Biochemist: This site mixes greasy side chains with charged and amide groups, spread over helices, strands and loops. How does a small binder cover the greasy parts without leaving the polar ones unpaired?

Structural biologist: That is the problem posed by the nascent polypeptide-associated complex protein from Candidatus Marsarchaeota, whose sequence here may be just one domain. The structures are models, so every effect on binding is a prediction rather than a measurement.

Biochemist: The target sequence is: MGIKIRESDLKKIMRQIGISSQETIEAEEVVIIGKQKKIHIKEPNVFKIVMQGQTLYQIIGGVEIEENTMIVNVNQDDVNFIASQAGVSEEIAKKVLMEEKGDVAKALIRLKGKSV

The starting 67-residue minibinder is: SEEAEILLNAIETFLAIKSGGGEPIDLEGMSDEELYRILSKFIDDPEIVRLMIELIRKVKKEEEENQ

The predicted pose of the binder on its target:
């Protein structure tokens, strides 16, 4: 027979650490949109907790799928073209093309404008 | 159980906030004496401190049984 913590004991702990509310959120998916990546969590267990005046979301379980939103899929042929036409390294051409969200014309204008 | 995990994670967050750091504290890896010292800094009631330690050990025991 294991140690059993009563519901009243859990409530004592919650009061002591300042939990003022808690709520289960029925969610099919959680999406976290970060500066460099996007994370999808399918079928999660989501719990909202207000503790000491701060709102916390706990995400437990689910299937995580990660998308790298900072890396725009850029065509290597476009990178090579920009580097050749602007007279810059492929590394520089790729960086600028990613900053222009794959727009070859804008990347090229930006790089050529600086040299002029 | 889910309720115990939710509350353990909340206790860890509480301690991170009170310590002025944003870094997680691994409560499951601490001895009972270490847990008592850390929790007693912020919780005056020794019965609540012992209940928190029991909760931490319950979650750890459940994890070991699933291995």
């Amino acid at each position: 027979m294991g140690i059993k913590i009563r519901e009243s004991d859990l409530k004592k702990i919650m009061r002591q650490i300042g939990i003022s509310s808690q709520e289960t959120i029925e969610a099919e998916e959680v999406v976290i949109i970060g500066k460099q990546k996007k994370i999808h969590i399918k079928e999660p267990n989501v719990f909202k907790i207000v503790m000491q005046g701060q709102t916390l979301y706990q995400i437990i379980g689910g299937v995580e799928i990660e998308e790298n939103t900072m890396i725009v899929n850029v065509n290597q042929d476009d990178v090579n073209f920009i580097a050749s036409q602007a007279g810059v390294s492929e590394e520089i051409a790729k960086k600028v093309l990613m900053e222009e969200k794959g727009d070859v014309a804008k990347a090229l204008i930006r790089l050529k404008g600086k040299s002029v | 159980s889910e309720e115990a995990e939710i509350l353990l994670n909340a206790i860890e967050t509480f301690l991170a906030i009170k310590s002025g750091g944003g870094e997680p504290i691994d409560l499951e890896g601490m001895s009972d004496e270490e847990l008592y010292r850390i929790l007693s800094k912020f919780i005056d009631d020794p019965e609540i401190v012992r209940l928190m330690i029991e909760l931490i050990r319950k979650v750890k025991k459940e994890e070991e049984e699933n291995q």

How do they meet?

Structural biologist: The binder's first helix lies across the target's strands and a neighbouring helical surface. Its third helix runs past the target's Ile5, Lys12 and Ile13. This design is the reference until a trial improves on it.

Biochemist: What happens with Phe14Ala and Lys18Ser, both in the binder's first helix?

Structural biologist: The modelled interaction gets much weaker. Phe14 rests against the target's Ile17, Met51 and Gln52, while Lys18 only grazes that glutamine. The variant has no reliable placement. Losing the ring's broad hydrophobic surface is a plausible cause, though the replacements are not separated.

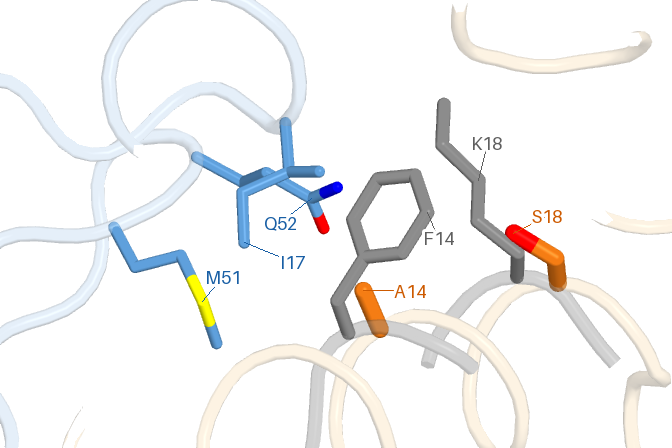
Phe14Ala and Lys18Ser near the target's Ile17, Met51 and Gln52, with old side chains gray, new ones orange and target residues blue. Throughout, dashed lines are the polar contacts of just the one model drawn; some don't hold up in repeat predictions, and the text doesn't count them.

Biochemist: And Phe14Leu, with Glu54Gln in the third helix?

Structural biologist: That is a poorer predicted binder, again without a dependable pose. Leucine is hydrophobic but may not cover what the flat ring does. Glu54 lies against the target's Ile5 in the reference, and removing its charge could also matter.

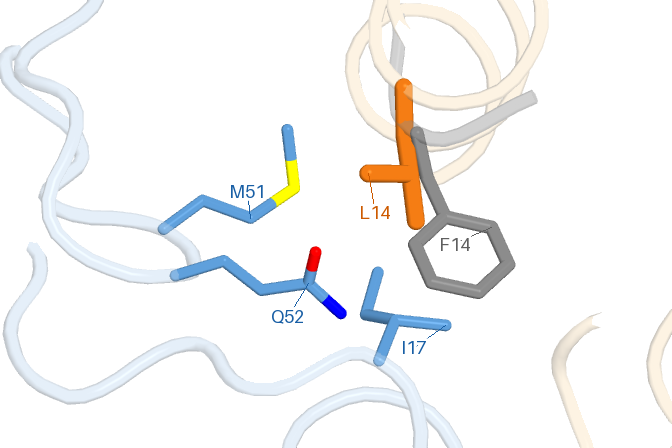
Phe14Leu beside the target's Ile17, Met51 and Gln52.

Biochemist: What about Ile6Val and Ile17Met in the first helix?

Structural biologist: The modelled interaction gets stronger, and this becomes the reference. Val6 keeps isoleucine's contacts with the target's Phe47 and Ile49 and its backbone hydrogen bond to Gln58. Flexible Met17 settles against the target's Gln52, which isoleucine only brushes, and the binder's Glu5 gains contact with the target's Ile60. Either replacement could improve the fit.

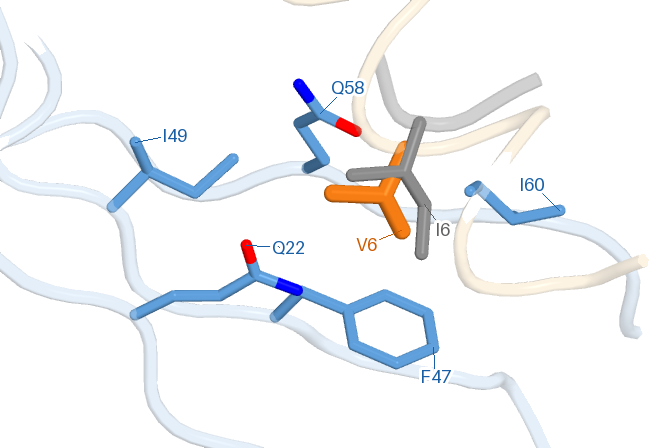
Ile6Val among the target's Gln22, Phe47, Ile49, Gln58 and Ile60.

Biochemist: How do Val6His and Ala10Leu, a turn apart, fare?

Structural biologist: They make a poorer predicted binder. His6 hydrogen-bonds to the target's Gln58 but loses Ile49, while Leu10 reaches the target's Ile19, Ile49 and Met51, far more contact than alanine makes. Yet the binder's Glu2, Glu5 and Leu7 lose contact with the target's Phe47, Ile60 and Met14, respectively. The added bulk may shift the helix.

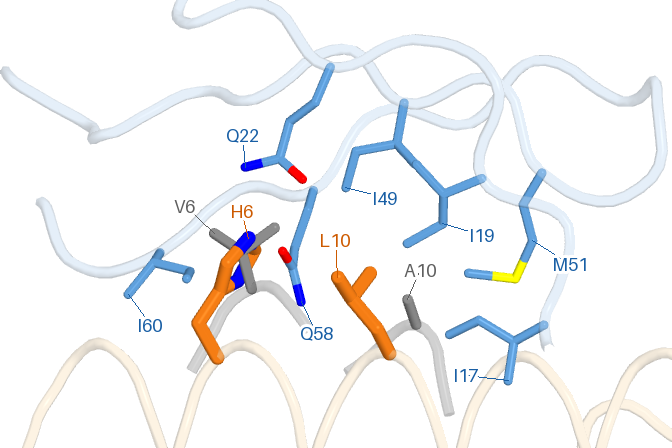
Val6His and Ala10Leu with the target's Ile19, Ile49, Met51 and Gln58.

Biochemist: Take Glu5Val in the first helix and Ile56Val in the third.

Structural biologist: This is a better predicted binder and the new reference. The contacts don't explain it: Val5 touches the target's Ile60 less than glutamate does, and neither residue at binder position 56 holds a steady contact.

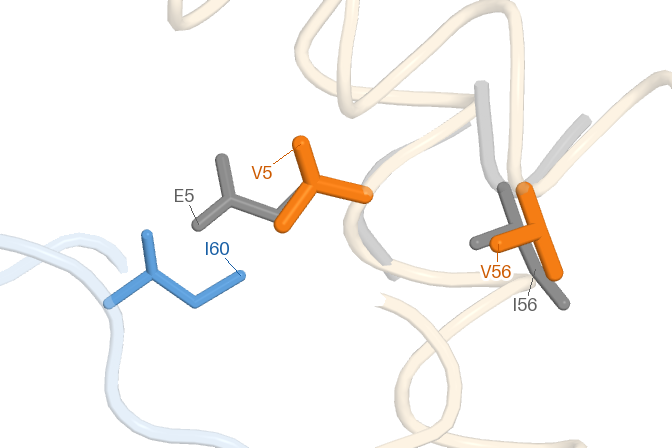
Glu5Val and Ile56Val, shown with the target's Ile60.

Biochemist: What of Val6Gln with Ile48Trp in the third helix?

Structural biologist: The modelled interaction weakens sharply, leaving no trustworthy pose. Val6 meets the target's hydrophobic Phe47 and Ile49, and Ile48 fits against its Lys12 and Gln16. A polar amide at the first site or a bulky ring at the second could be disruptive.

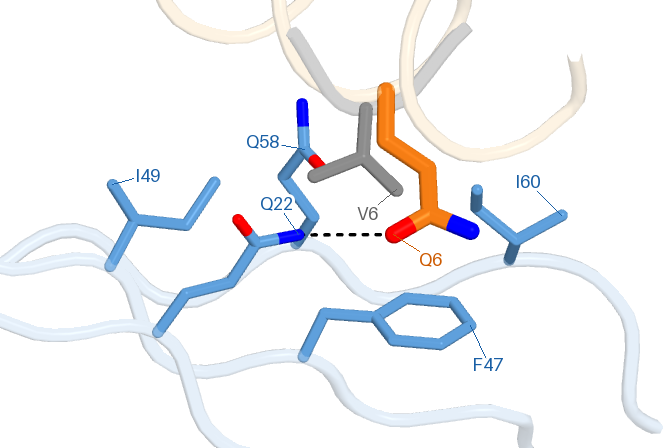
Val6Gln near the target's Phe47, Ile49 and Gln58.

Biochemist: And Glu2Leu with Val5Arg, at the start of the first helix?

Structural biologist: Together they give a better predicted binder, which takes over as the reference. Glu2 contacts only the target's Phe47, whereas Leu2 spans Asn45, Phe47 and Ile60. Leucine plausibly suits that largely nonpolar patch better than a carboxylate. Arg5 just skims the target's Ile60, as valine does, and Gln58 too; its share is unknown.

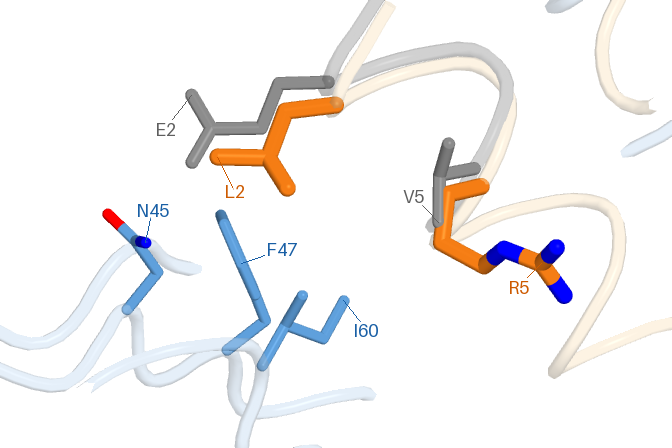
Glu2Leu and Val5Arg beside the target's Asn45, Phe47 and Ile60.

Biochemist: What do Ile43Val, in a loop, and Arg50Asn, in the third helix, do?

Structural biologist: The modelled interaction is essentially unchanged, so the reference stays. Val43 meets the target's Gln16 just as isoleucine does, and position 50 has no lasting contact either way. The binder gains a salt bridge from Glu47 to the target's Lys12, and contact from Met52 to its Gln16, without evident benefit.

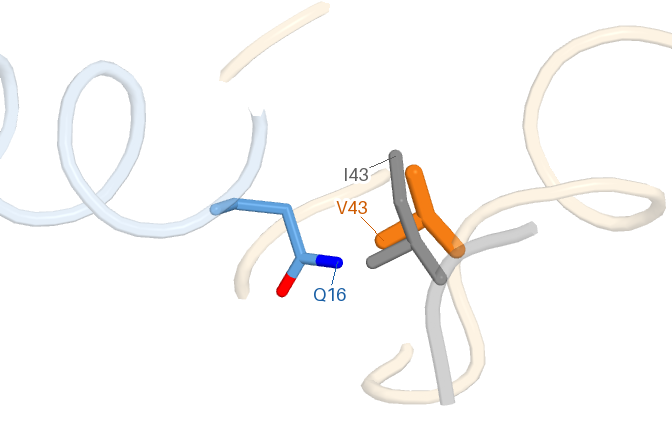
Ile43Val against the target's Gln16.

Biochemist: Suppose Val6Gln is paired with Arg50Val.

Structural biologist: The result is a poorer predicted binder. Gln6 keeps valine's contacts, adds the target's Ile49 and hydrogen-bonds to its Gln22. However, the binder's Asn9 loses its hydrogen bond and packing with the target's Gln58, so the longer side chain may unsettle a neighbour. Val50 stays off the target, though it could affect the binder's own helix.

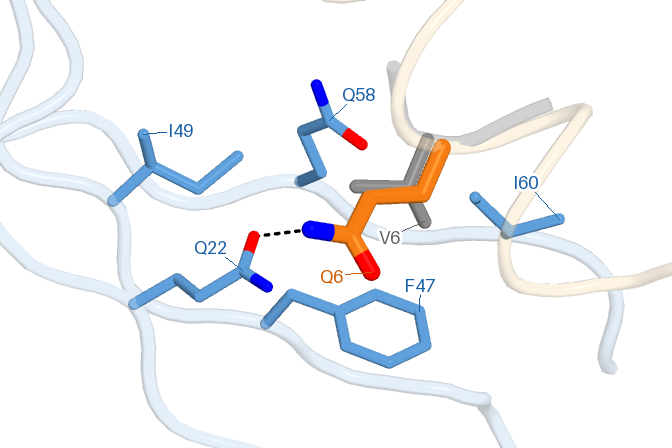
Val6Gln among the target's Gln22, Phe47, Ile49 and Gln58.

Biochemist: How about Glu3Ser in the first helix and Lys58Arg in the third?

Structural biologist: It is about as good a predicted binder as the reference, which stands. Neither residue at position 3 engages steadily, and Arg58 lies against the target's Ile5 like lysine, presumably using its hydrocarbon stem. The binder's Leu2 trades its three partners for the target's Gln22, suggesting some play at this end.

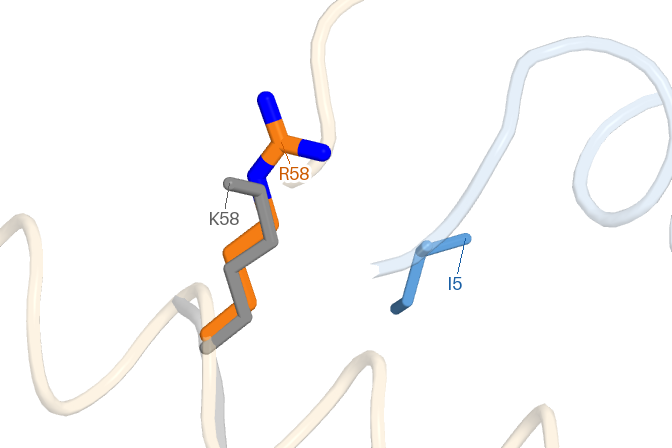
Lys58Arg next to the target's Ile5.

Biochemist: And Asn9Arg, in the first helix, with Arg50Trp?

Structural biologist: The modelled interaction gets weaker. Asn9 nestles against the target's Gln58 and hydrogen-bonds to it, whereas Arg9 hardly reaches it. A short amide seems better matched to that partner. Trp50 makes no steady contact, but an indirect effect remains possible.

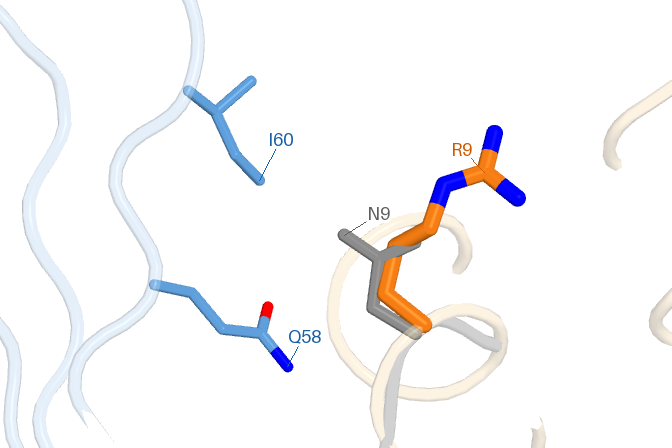
Asn9Arg near the target's Gln58 and Ile60.

Biochemist: What comes of Ala10Ser, Glu28Met, Ile43Val and Glu54Arg together?

Structural biologist: They strengthen the modelled interaction, and all four enter the reference. Ser10 adds a hydrogen bond to the target's Gln58 with little more bulk than alanine. Arg54 keeps glutamate's contact with the target's Ile5, adds Ile3 and hydrogen-bonds to the Lys4 backbone, while the binder's Lys58 gains a bond to the target's Ile3 backbone. In the loops, Met28 has no steady partner and Val43 still meets the target's Gln16. The new hydrogen bonds may explain the gain, but no replacement is isolated.

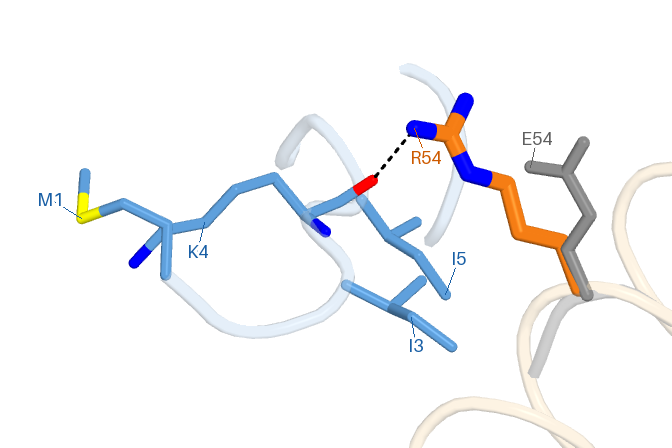
Glu54Arg alongside the target's Met1, Ile3, Lys4 and Ile5.

Biochemist: What about Ala4Leu in the first helix with Lys58Glu?

Structural biologist: The modelled interaction holds about level, and the reference is retained. Leu4 reaches the target's Leu10, which alanine does not. Glu58 keeps the target's Ile5 but loses Ile3, and the binder's Arg54 loses its bond to the target's Lys4 backbone. Gains and losses may cancel, or both may be minor.

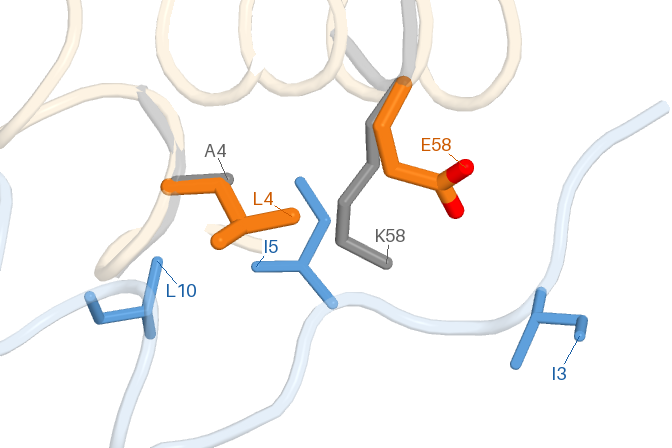
Lys58Glu and Ala4Leu with the target's Ile3, Ile5 and Leu10.

Biochemist: Consider Leu7Ala, Ser10Asn, Arg54Glu and Lys58Glu.

Structural biologist: That is a far poorer predicted binder. Leu7 covers the target's helical Leu10, Ile13 and Met14, a patch alanine scarcely touches. Glu54 loses all of arginine's steady contacts, although Glu58 bonds to the target's Ile5 backbone. Asn10 gains several partners, including the target's Gln22, but the binder's Val6 and Asn9 lose their bonds to the target's Gln58. Both helices change, so the cause may be shared.

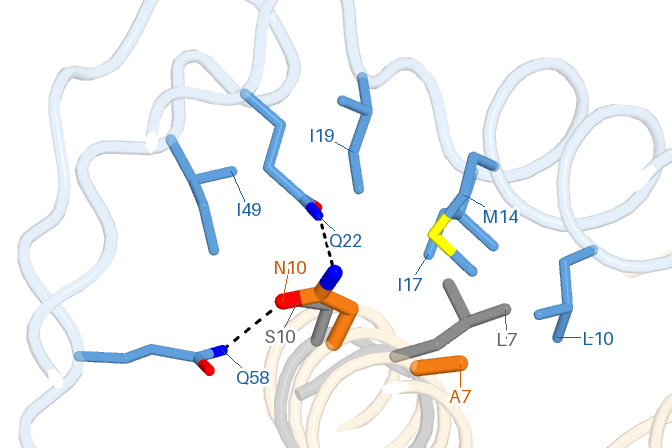
Ser10Asn and Leu7Ala near the target's Leu10, Met14, Ile19, Gln22 and Gln58.

Biochemist: And Ser10Asn with Lys58Ala?

Structural biologist: The modelled interaction weakens. Asn10 bonds to the target's Gln58 as serine does, but also presses its polar amide against Ile19 and Ile49, which may be costly. Ala58 still touches the target's Ile3 but loses the backbone bond and Ile5, and the binder's Arg54 and Leu55 each lose a contact in that loop. Either replacement could be responsible.

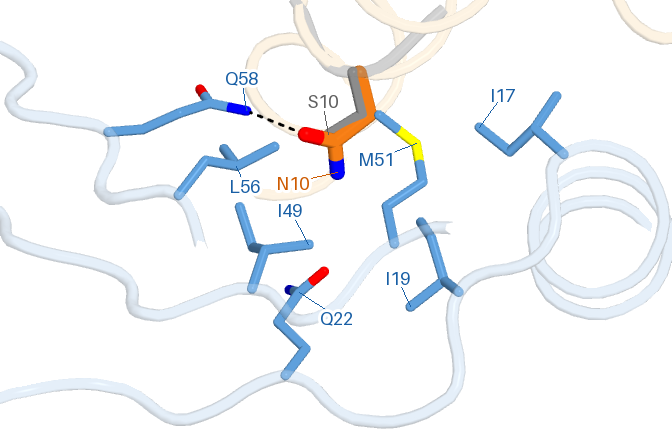
Ser10Asn among the target's Ile19, Ile49 and Gln58.

Biochemist: What happens with Val6Tyr and Asn9Arg?

Structural biologist: The modelled interaction becomes much weaker. Tyr6 touches more of the target than valine and hydrogen-bonds to its Gln22, but the backbone bond to Gln58 disappears. Arg9 again gives up asparagine's bond to the same glutamine. Extra surface apparently fails to compensate.

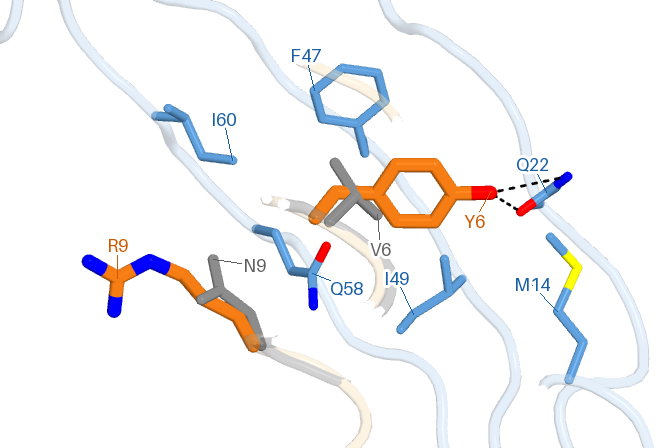
Val6Tyr and Asn9Arg near the target's Gln22, Phe47, Ile49 and Gln58.

Biochemist: Which design is best overall?

Structural biologist: The reference that acquires Ser10, Met28, Val43 and Arg54, and also carries Leu2, Arg5, Val6, Met17 and Val56. It is a far better predicted binder than the start, with a confidently modelled interface.

Its sequence is: SLEARVLLNSIETFLAMKSGGGEPIDLMGMSDEELYRILSKFVDDPEIVRLMIRLVRKVKKEEEENQ

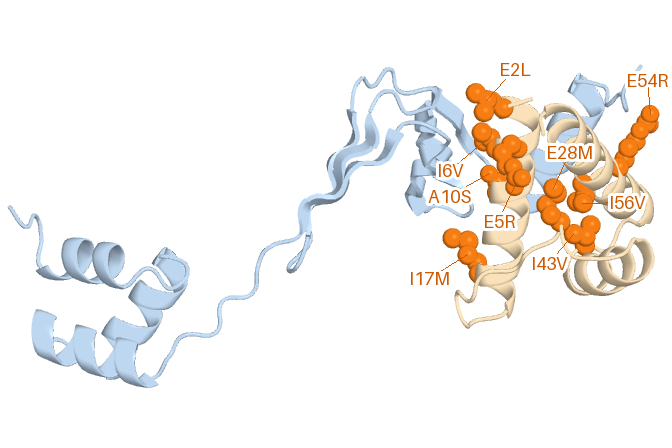
The final complex, with the target pale blue, the binder pale orange and side chains that differ from the start as orange spheres.

Biochemist: So what does this target want from a binder?

Structural biologist: Judging from replacements made in combination, the predictions favor hydrophobic cover around a small polar centre. On the binder's first helix, that means leucine at 2 and compact valine at 6 by the target's Phe47, leucine at 7 on its helical patch, and phenylalanine at 14 against its Ile17 and Met51. The target's Gln58 is the centre, hydrogen-bonded by the binder's Asn9, Ser10 and Val6 backbone.

On the third helix, they favor keeping Ile48, Leu51 and Met52 over the target's Lys12, Ile13 and Gln16, with Glu47 pairing with that lysine. Arginine at binder position 54 offers a stem for the target's Ile3 and Ile5 and a hydrogen-bond donor for the loop's backbone, while position 58 tolerates long side chains of either charge.

The predictions argue against shrinking the binder's Leu7 or Phe14, putting large or polar side chains at 6, going beyond serine's size at 10, or placing arginine at 9. Added contacts tend not to pay when they displace the hydrogen bonds to the target's Gln58.